The target is HMPREF9625_00433, a UPF0102 family protein from Lachnospiraceae. The binder, a nanobody, sits on a largely helical site that mixes hydrophobic and charged side chains.

Target sequence: MQSNKAKNTHLLGEKYENMAVEYLEAMGYSILERNARFHHLETDIIARDGEYLCFIEVKGRKSGSLSSPYEAVSPKKIRFLRTMAEGYLVKQHLSLYDTLCRFDVLCILGEEIELIKNAF

Starting nanobody: QWQLVESGGGLVQAGGSLRLSCTASGFTFSDYTMGWYRQTAGNEREWVAWISADGYEFYADSVKGRFTISRDNAKNTVYLQMNSLKPEDTAVYYCAAFDIFQAPPRRKVYWGQGTPVTVSS

Predicted structure:
Amino acid sequence: MQSNKAKNTHLLGEKYENMAVEYLEAMGYSILERNARFHHLETDIIARDGEYLCFIEVKGRKSGSLSSPYEAVSPKKIRFLRTMAEGYLVKQHLSLYDTLCRFDVLCILGEEIELIKNAF
Amino acid sequence: QWQLVESGGGLVQAGGSLRLSCTASGFTFSDYTMGWYRQTAGNEREWVAWISADGYEFYADSVKGRFTISRDNAKNTVYLQMNSLKPEDTAVYYCAAFDIFQAPPRRKVYWGQGTPVTVSS
Repeated sequence: MQSNKAKNTHLLGEKYENMAVEYLEAMGYSILERNARFHHLETDIIARDGEYLCFIEVKGRKSGSLSSPYEAVSPKKIRFLRTMAEGYLVKQHLSLYDTLCRFDVLCILGEEIELIKNAF
Repeated sequence: QWQLVESGGGLVQAGGSLRLSCTASGFTFSDYTMGWYRQTAGNEREWVAWISADGYEFYADSVKGRFTISRDNAKNTVYLQMNSLKPEDTAVYYCAAFDIFQAPPRRKVYWGQGTPVTVSS
């Protein structure tokens, strides 16, 4: 069980994830998993956008934060997302060759949201 | 341009073992997921195993526990150690290189020529 103080830090990240889910559903995505894991790898949201199976990174910051949610995703994170997607296809018994996969980034700065489809 | 060359196929009795190799050239091997597929006559090719650029291994249920995939990035080579072979493992085995965020027809899936494996009962 988590303490109330550790839970408050968790709730801030959970707030951005909830905002992302609401936005994605409004944009026509079907949410499949949140906080999906494969070994030590994790992706924030897995969802369908039409025929695409999307692996979505949520990057959120408060208004006035010195860090930007629009910073480029590192090459290492990109490789981890590819491995995560591979594990998900195995778990779901989906064809590597027939399944259309896409990496999306959802950037949140305060209340403003920008979805970047096919980010890499 | 990519070249993938498989070797190590052959005839083996049920219960036996084979080690397949696939050597890549022409590109940065260490950045790609490598995989093994197999195909019998009249059927679609079947996924067997793949190994991510970072070394995570994935297996089809039909081979889990019997087959082991590995890679040697210094030699640009991926291996498939096949143990406890069964007649149903008889197929042509193909090496492949992937980028799963790039679907056909963008050609991020490259194939070798195949190496035949026959498992006699």

Numbering runs sequentially along each chain, not by an antibody scheme. All structures and binding effects here are computed rather than measured.

At the start, the binder's Trp50, Tyr56 and Phe58 cover target residues including Phe38, Thr83, Glu86 and Val90, while its Asp54 and Asp99 pair with target Arg79 and Arg82. Each mutant is made from, and compared with, the best design so far, called the parent.

## Mutant 1: position 54

Asp54Ile makes the nanobody more likely to bind, by the model. The aspartate's salt bridge to target Arg79 gives way to packing against target Leu41, Phe80 and Thr83, and binder Asp31 takes over the bridge. The swap apparently covers a hydrophobic patch without leaving the arginine unpaired. This mutant becomes the parent.

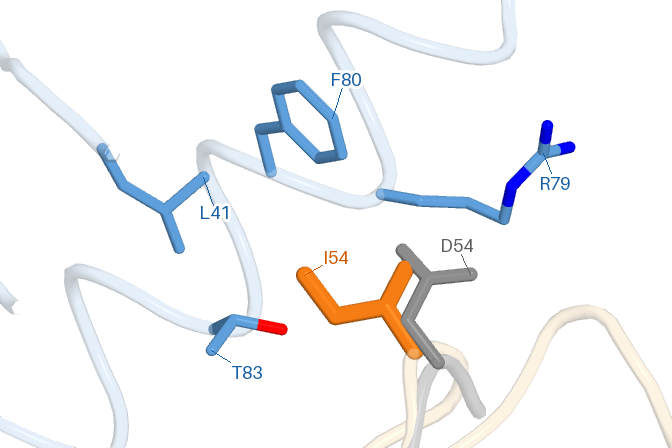
Asp54Ile, with the old side chain gray, the new one orange, and target Leu41, Arg79, Phe80 and Thr83 blue. Only one of the repeated predictions is pictured each time, with dashes for its possible hydrogen bonds; a bond that most other predictions lack is treated as absent in the text.

## Mutant 2: position 101

Phe101Thr lowers the modelled likelihood of binding. The ring lies among target Leu81, Arg82, Ala85, Cys101, Arg102, Phe103 and Phe120, whereas threonine only grazes Arg82 and Phe120. Lost packing is the probable cost, and the parent stays.

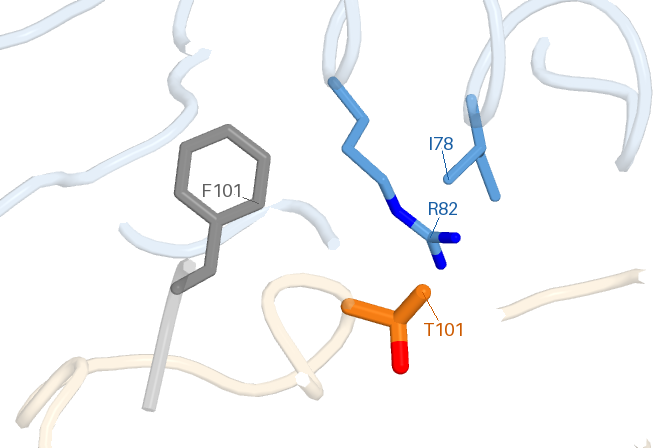
Phe101Thr near target Ile78 and Arg82, with the old binder overlaid on the new pose.

## Mutant 3: positions 54, 99 and 108

Ile54Asp + Asp99Asn + Lys108Glu is far less likely to bind, by the model. Binder Asp54 trades hydrophobic packing for its old salt bridge, neutral Asn99 cannot form one with target Arg82, and Glu108 loses lysine's hydrogen bonds to the backbone of target Leu96 and Thr99. Mutant 1 suggests that the reversal at 54 contributes.

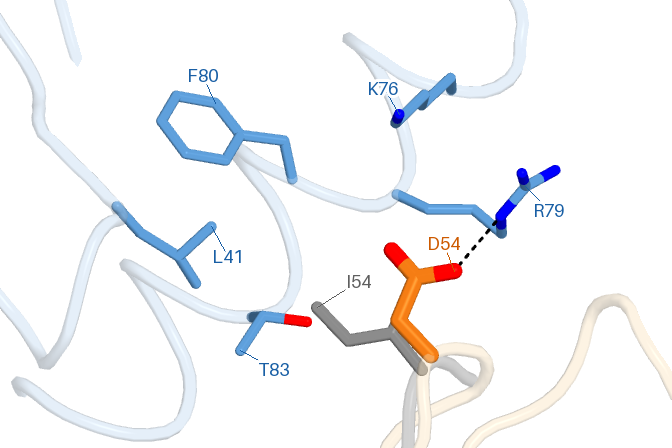
Ile54Asp among target Leu41, Lys76, Arg79, Phe80 and Thr83.

## Mutant 4: positions 101, 108 and 109

With Phe101His + Lys108Leu + Val109Ile, binding is predicted to be less likely. Histidine hydrogen-bonds to target Asn118 and the backbone of Phe120 but gives up much of phenylalanine's packing, possibly a poor exchange. Binder Arg107 inherits Lys108's bonds to the target backbone, and Ile109 keeps valine's contact with target Tyr97.

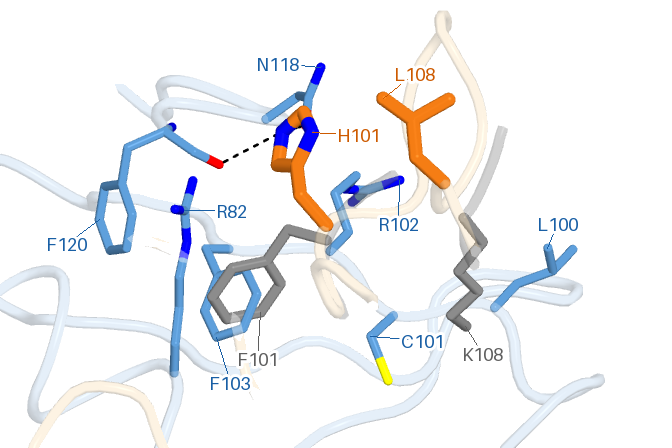
Phe101His + Lys108Leu with target residues including Arg82, Phe103, Asn118 and Phe120.

## Mutant 5: positions 31, 98 and 99

Asp31Glu + Phe98His + Asp99Tyr leaves the modelled chance of binding about the same. Salt bridges to target Arg79 and Arg82 disappear, but tyrosine packs against and hydrogen-bonds to Arg82, while histidine reaches target Tyr97 as well as Leu96. Gains may offset losses, and the parent is kept.

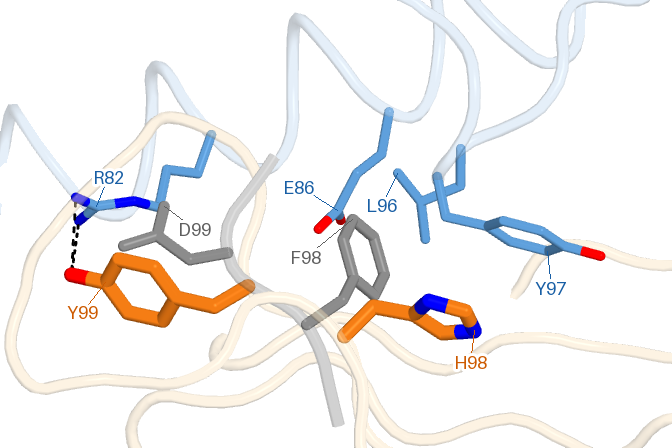
Phe98His + Asp99Tyr beside target Arg82, Glu86, Leu96 and Tyr97.

## Mutant 6: position 55

The model finds Gly55Asp about as likely to bind as the parent. Neither residue makes lasting contact with the target, and the swap is not kept.

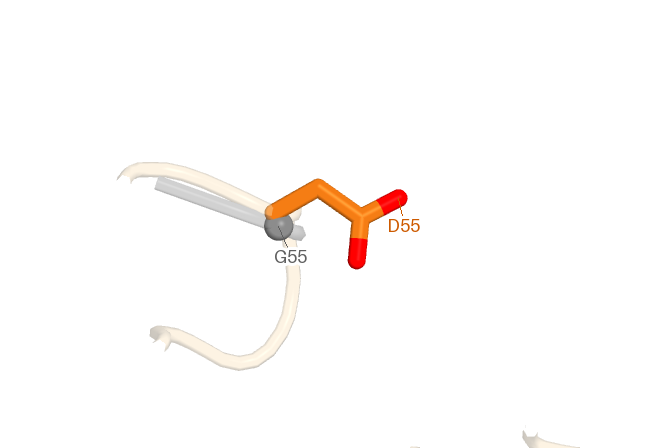
Gly55Asp, with no target residue near enough to draw.

## Mutant 7: positions 53, 101 and 108

Ala53Val + Phe101Thr + Lys108Glu is more likely to bind, by the model, and becomes the parent. Valine keeps alanine's contact with target Arg79, and glutamate loses lysine's hydrogen bonds. Threonine now rests against target Arg82, Phe103 and Phe120, while binder Trp50, Tyr56 and Asp99 gain packing on target Leu89, Leu41 and Arg82, respectively. Since Phe101Thr alone is unfavorable, the combination may let the interface settle differently, but no single swap can be credited.

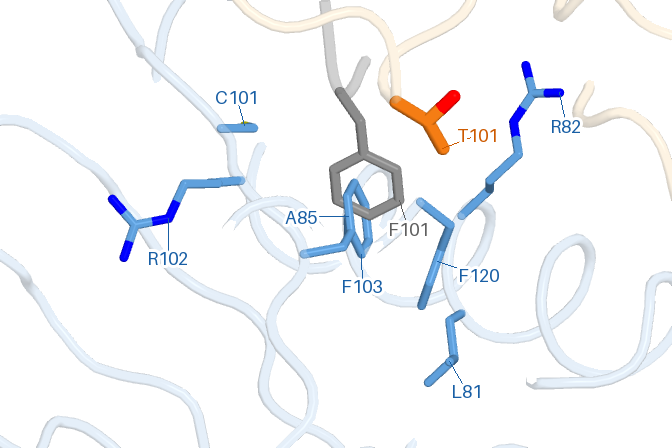
Phe101Thr with target residues including Arg82, Ala85, Phe103 and Phe120.

## Mutant 8: positions 28, 98 and 101

Predicted binding becomes far less likely with Thr28Ile + Phe98Leu + Thr101Phe. Binder position 28 stays out of steady contact, and Leu98 still meets target Leu96. The restored ring reaches target Ala85, Cys101 and Arg102 but leaves Phe120, and target Arg82 loses its hydrogen bond to the backbone of binder Asp31. These shifts do not clearly explain so large a drop.

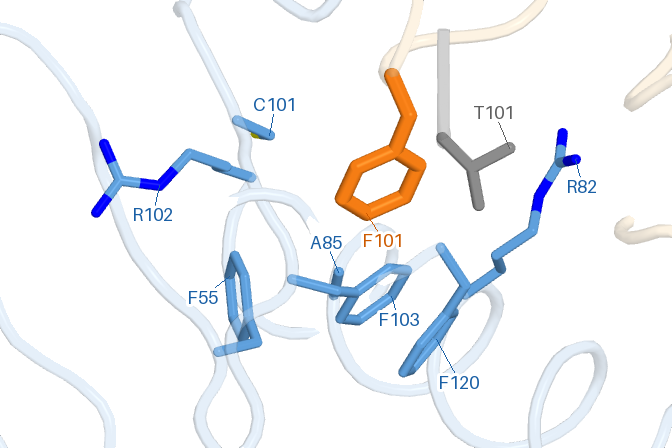
Thr101Phe with target residues including Arg82, Ala85, Cys101 and Phe103.

## Mutant 9: position 30

Ser30Glu makes no clear difference to the computed likelihood of binding. Glutamate only brushes target Arg79, which also gains a hydrogen bond to the backbone of binder Val53. Serine, which has no steady contact, stays.

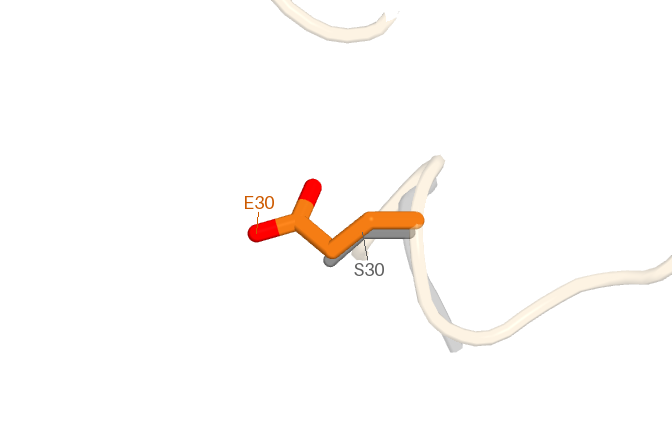
Ser30Glu, with no target residue within drawing distance.

## Mutant 10: positions 32, 102 and 103

Tyr32Lys + Gln102Asp + Ala103Thr raises the modelled likelihood of binding, and all three swaps pass into the parent. Before and after, binder position 32 skims target Arg82 and position 102 has no steady partner. Binder Thr103 keeps a faint contact with target Asn118 but drops one with Cys101. The contacts do not explain the gain.

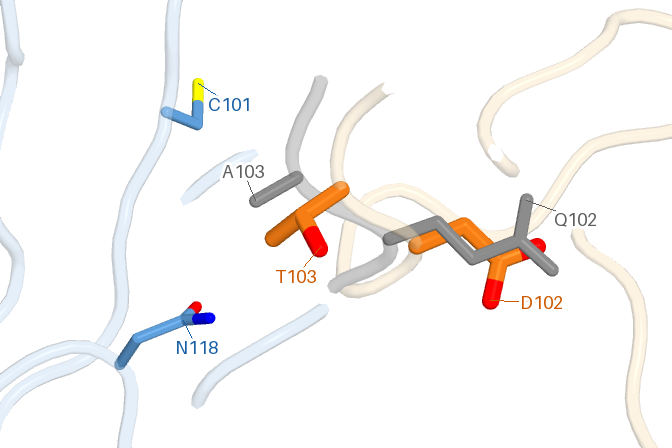
Gln102Asp + Ala103Thr near target Cys101 and Asn118.

## Mutant 11: positions 32, 98 and 101

By the model, Lys32Tyr + Phe98Ile + Thr101Phe is far less likely to bind. Binder positions 98 and 101 keep their partners, but target Arg82 loses its light contact with binder position 32, its packing with Val53 and its hydrogen bond to the Asp31 backbone. A looser fit around this arginine may contribute.

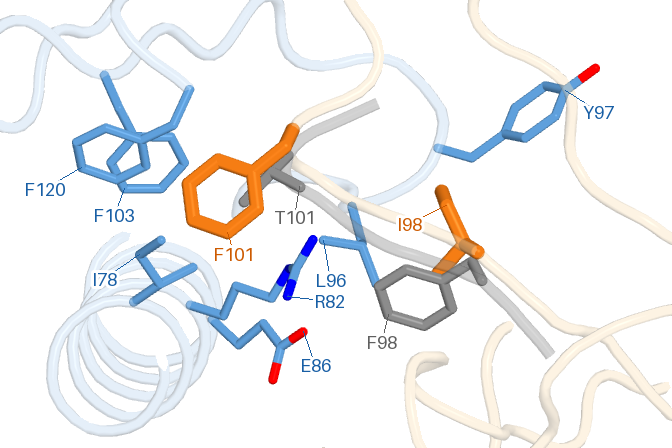
Phe98Ile + Thr101Phe with target residues including Arg82, Leu96, Phe103 and Phe120.

## Mutant 12: position 54

Ile54Trp sharply reduces the predicted chance of binding. Isoleucine nestles among target Leu41, Arg79, Phe80 and Thr83, whereas the tryptophan mutant cannot be placed reliably. Its ring may be too bulky for this patch.

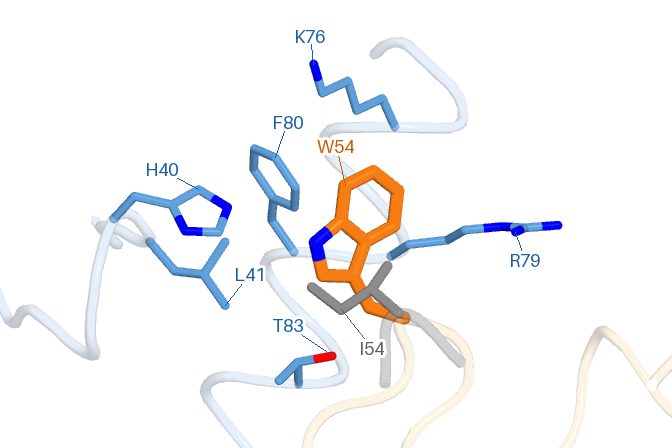
Ile54Trp with target residues including Leu41, Arg79, Phe80 and Thr83.

## Mutant 13: positions 54, 98 and 100

The model makes Ile54Val + Phe98Ser + Ile100Leu far less likely to bind. Valine no longer reaches target Leu41, and serine lets go of target Leu96. Binder Ile100 touches target Arg82, Ala85, Glu86, Leu89, Leu96, Cys101 and Phe103, but the differently branched leucine keeps only Glu86. Binder Asp99 also loses its salt bridge, so the harm probably has several sources.

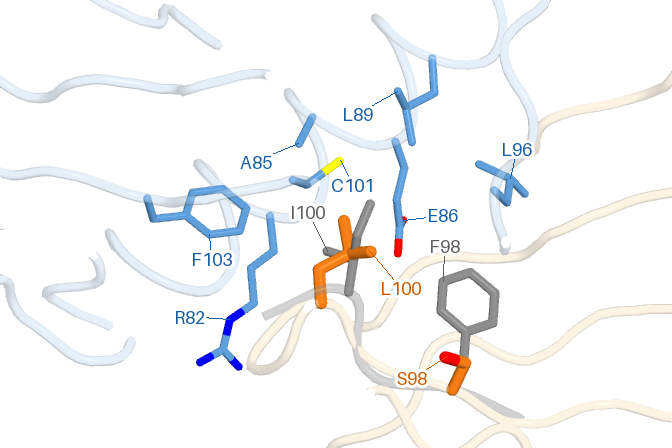
Phe98Ser + Ile100Leu with target residues including Ala85, Glu86, Leu89 and Leu96.

## Mutant 14: positions 98, 101 and 107

Phe98Ile + Thr101Phe + Arg107Lys leaves binding far less likely in the model. Isoleucine still meets target Leu96, but lysine lacks arginine's hydrogen bonds to the backbone of target Leu96 and Thr99. Phenylalanine packs more widely than threonine, yet binder Asp31, Trp50 and Val53 lose contacts, suggesting a local gain outweighed elsewhere.

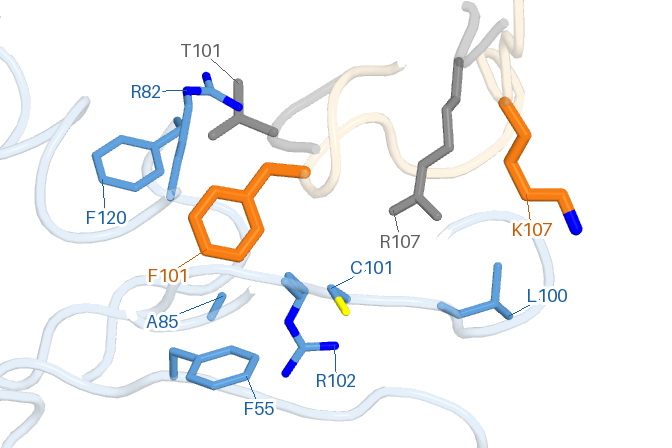
Thr101Phe + Arg107Lys with target residues including Phe55, Arg82, Leu100 and Cys101.

## Mutant 15: positions 56, 99 and 107

Tyr56Asn + Asp99Trp + Arg107Met is far less likely to bind, by the model. The swaps remove a ring lying against target Phe38, His39, Leu41 and Thr83, the charge paired with target Arg82, and a hydrogen-bond donor to the target backbone. With no dependable predicted structure, the new contacts are unknown.

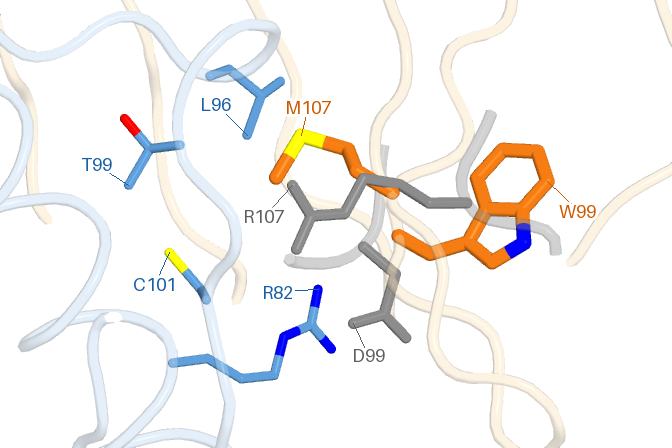
Asp99Trp + Arg107Met overlaid on the parent's pose, near target Arg82, Leu96, Thr99 and Cys101.

## What the target wants

The best design is mutant 10, which the model finds far more likely to bind than the start. It carries Tyr32Lys + Ala53Val + Asp54Ile + Phe101Thr + Gln102Asp + Ala103Thr + Lys108Glu.

Final nanobody: QWQLVESGGGLVQAGGSLRLSCTASGFTFSDKTMGWYRQTAGNEREWVAWISVIGYEFYADSVKGRFTISRDNAKNTVYLQMNSLKPEDTAVYYCAAFDITDTPPRREVYWGQGTPVTVSS

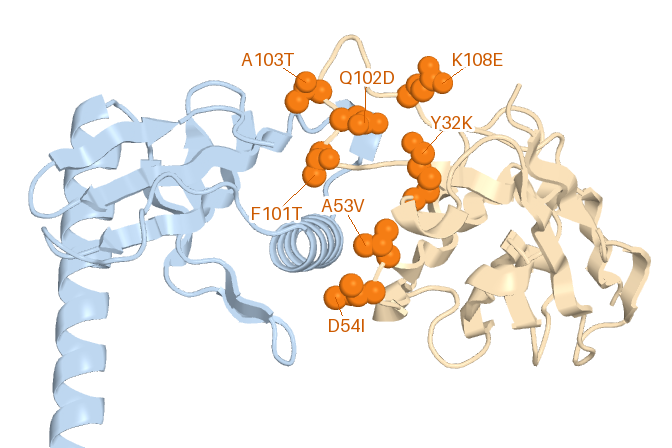
The final complex, with the target pale blue, the binder pale orange and changed side chains as orange spheres.

The predictions favor a medium-sized hydrophobic side chain at binder position 54, where isoleucine beats both aspartate and tryptophan in single swaps. In the favored interface, binder aromatics Trp50, Tyr56 and Phe58 cover the target helix and its neighbors, Ile100 packs broadly, and Phe98 meets target Leu96. Binder Asp99 supplies a partner for target Arg82, though tyrosine is tolerated in one combination, and binder Arg107 donates hydrogen bonds to the target backbone.

Binder position 101 seems to depend on context. Phenylalanine beats threonine early, yet every later mutant restoring it fares far worse. Each of those also replaces binder Phe98, so the two effects cannot be separated.

The predictions argue against aspartate or great bulk at binder position 54 and, less certainly, against combinations that remove the ring at 98, disturb Ile100 or loosen the contacts around target Arg82.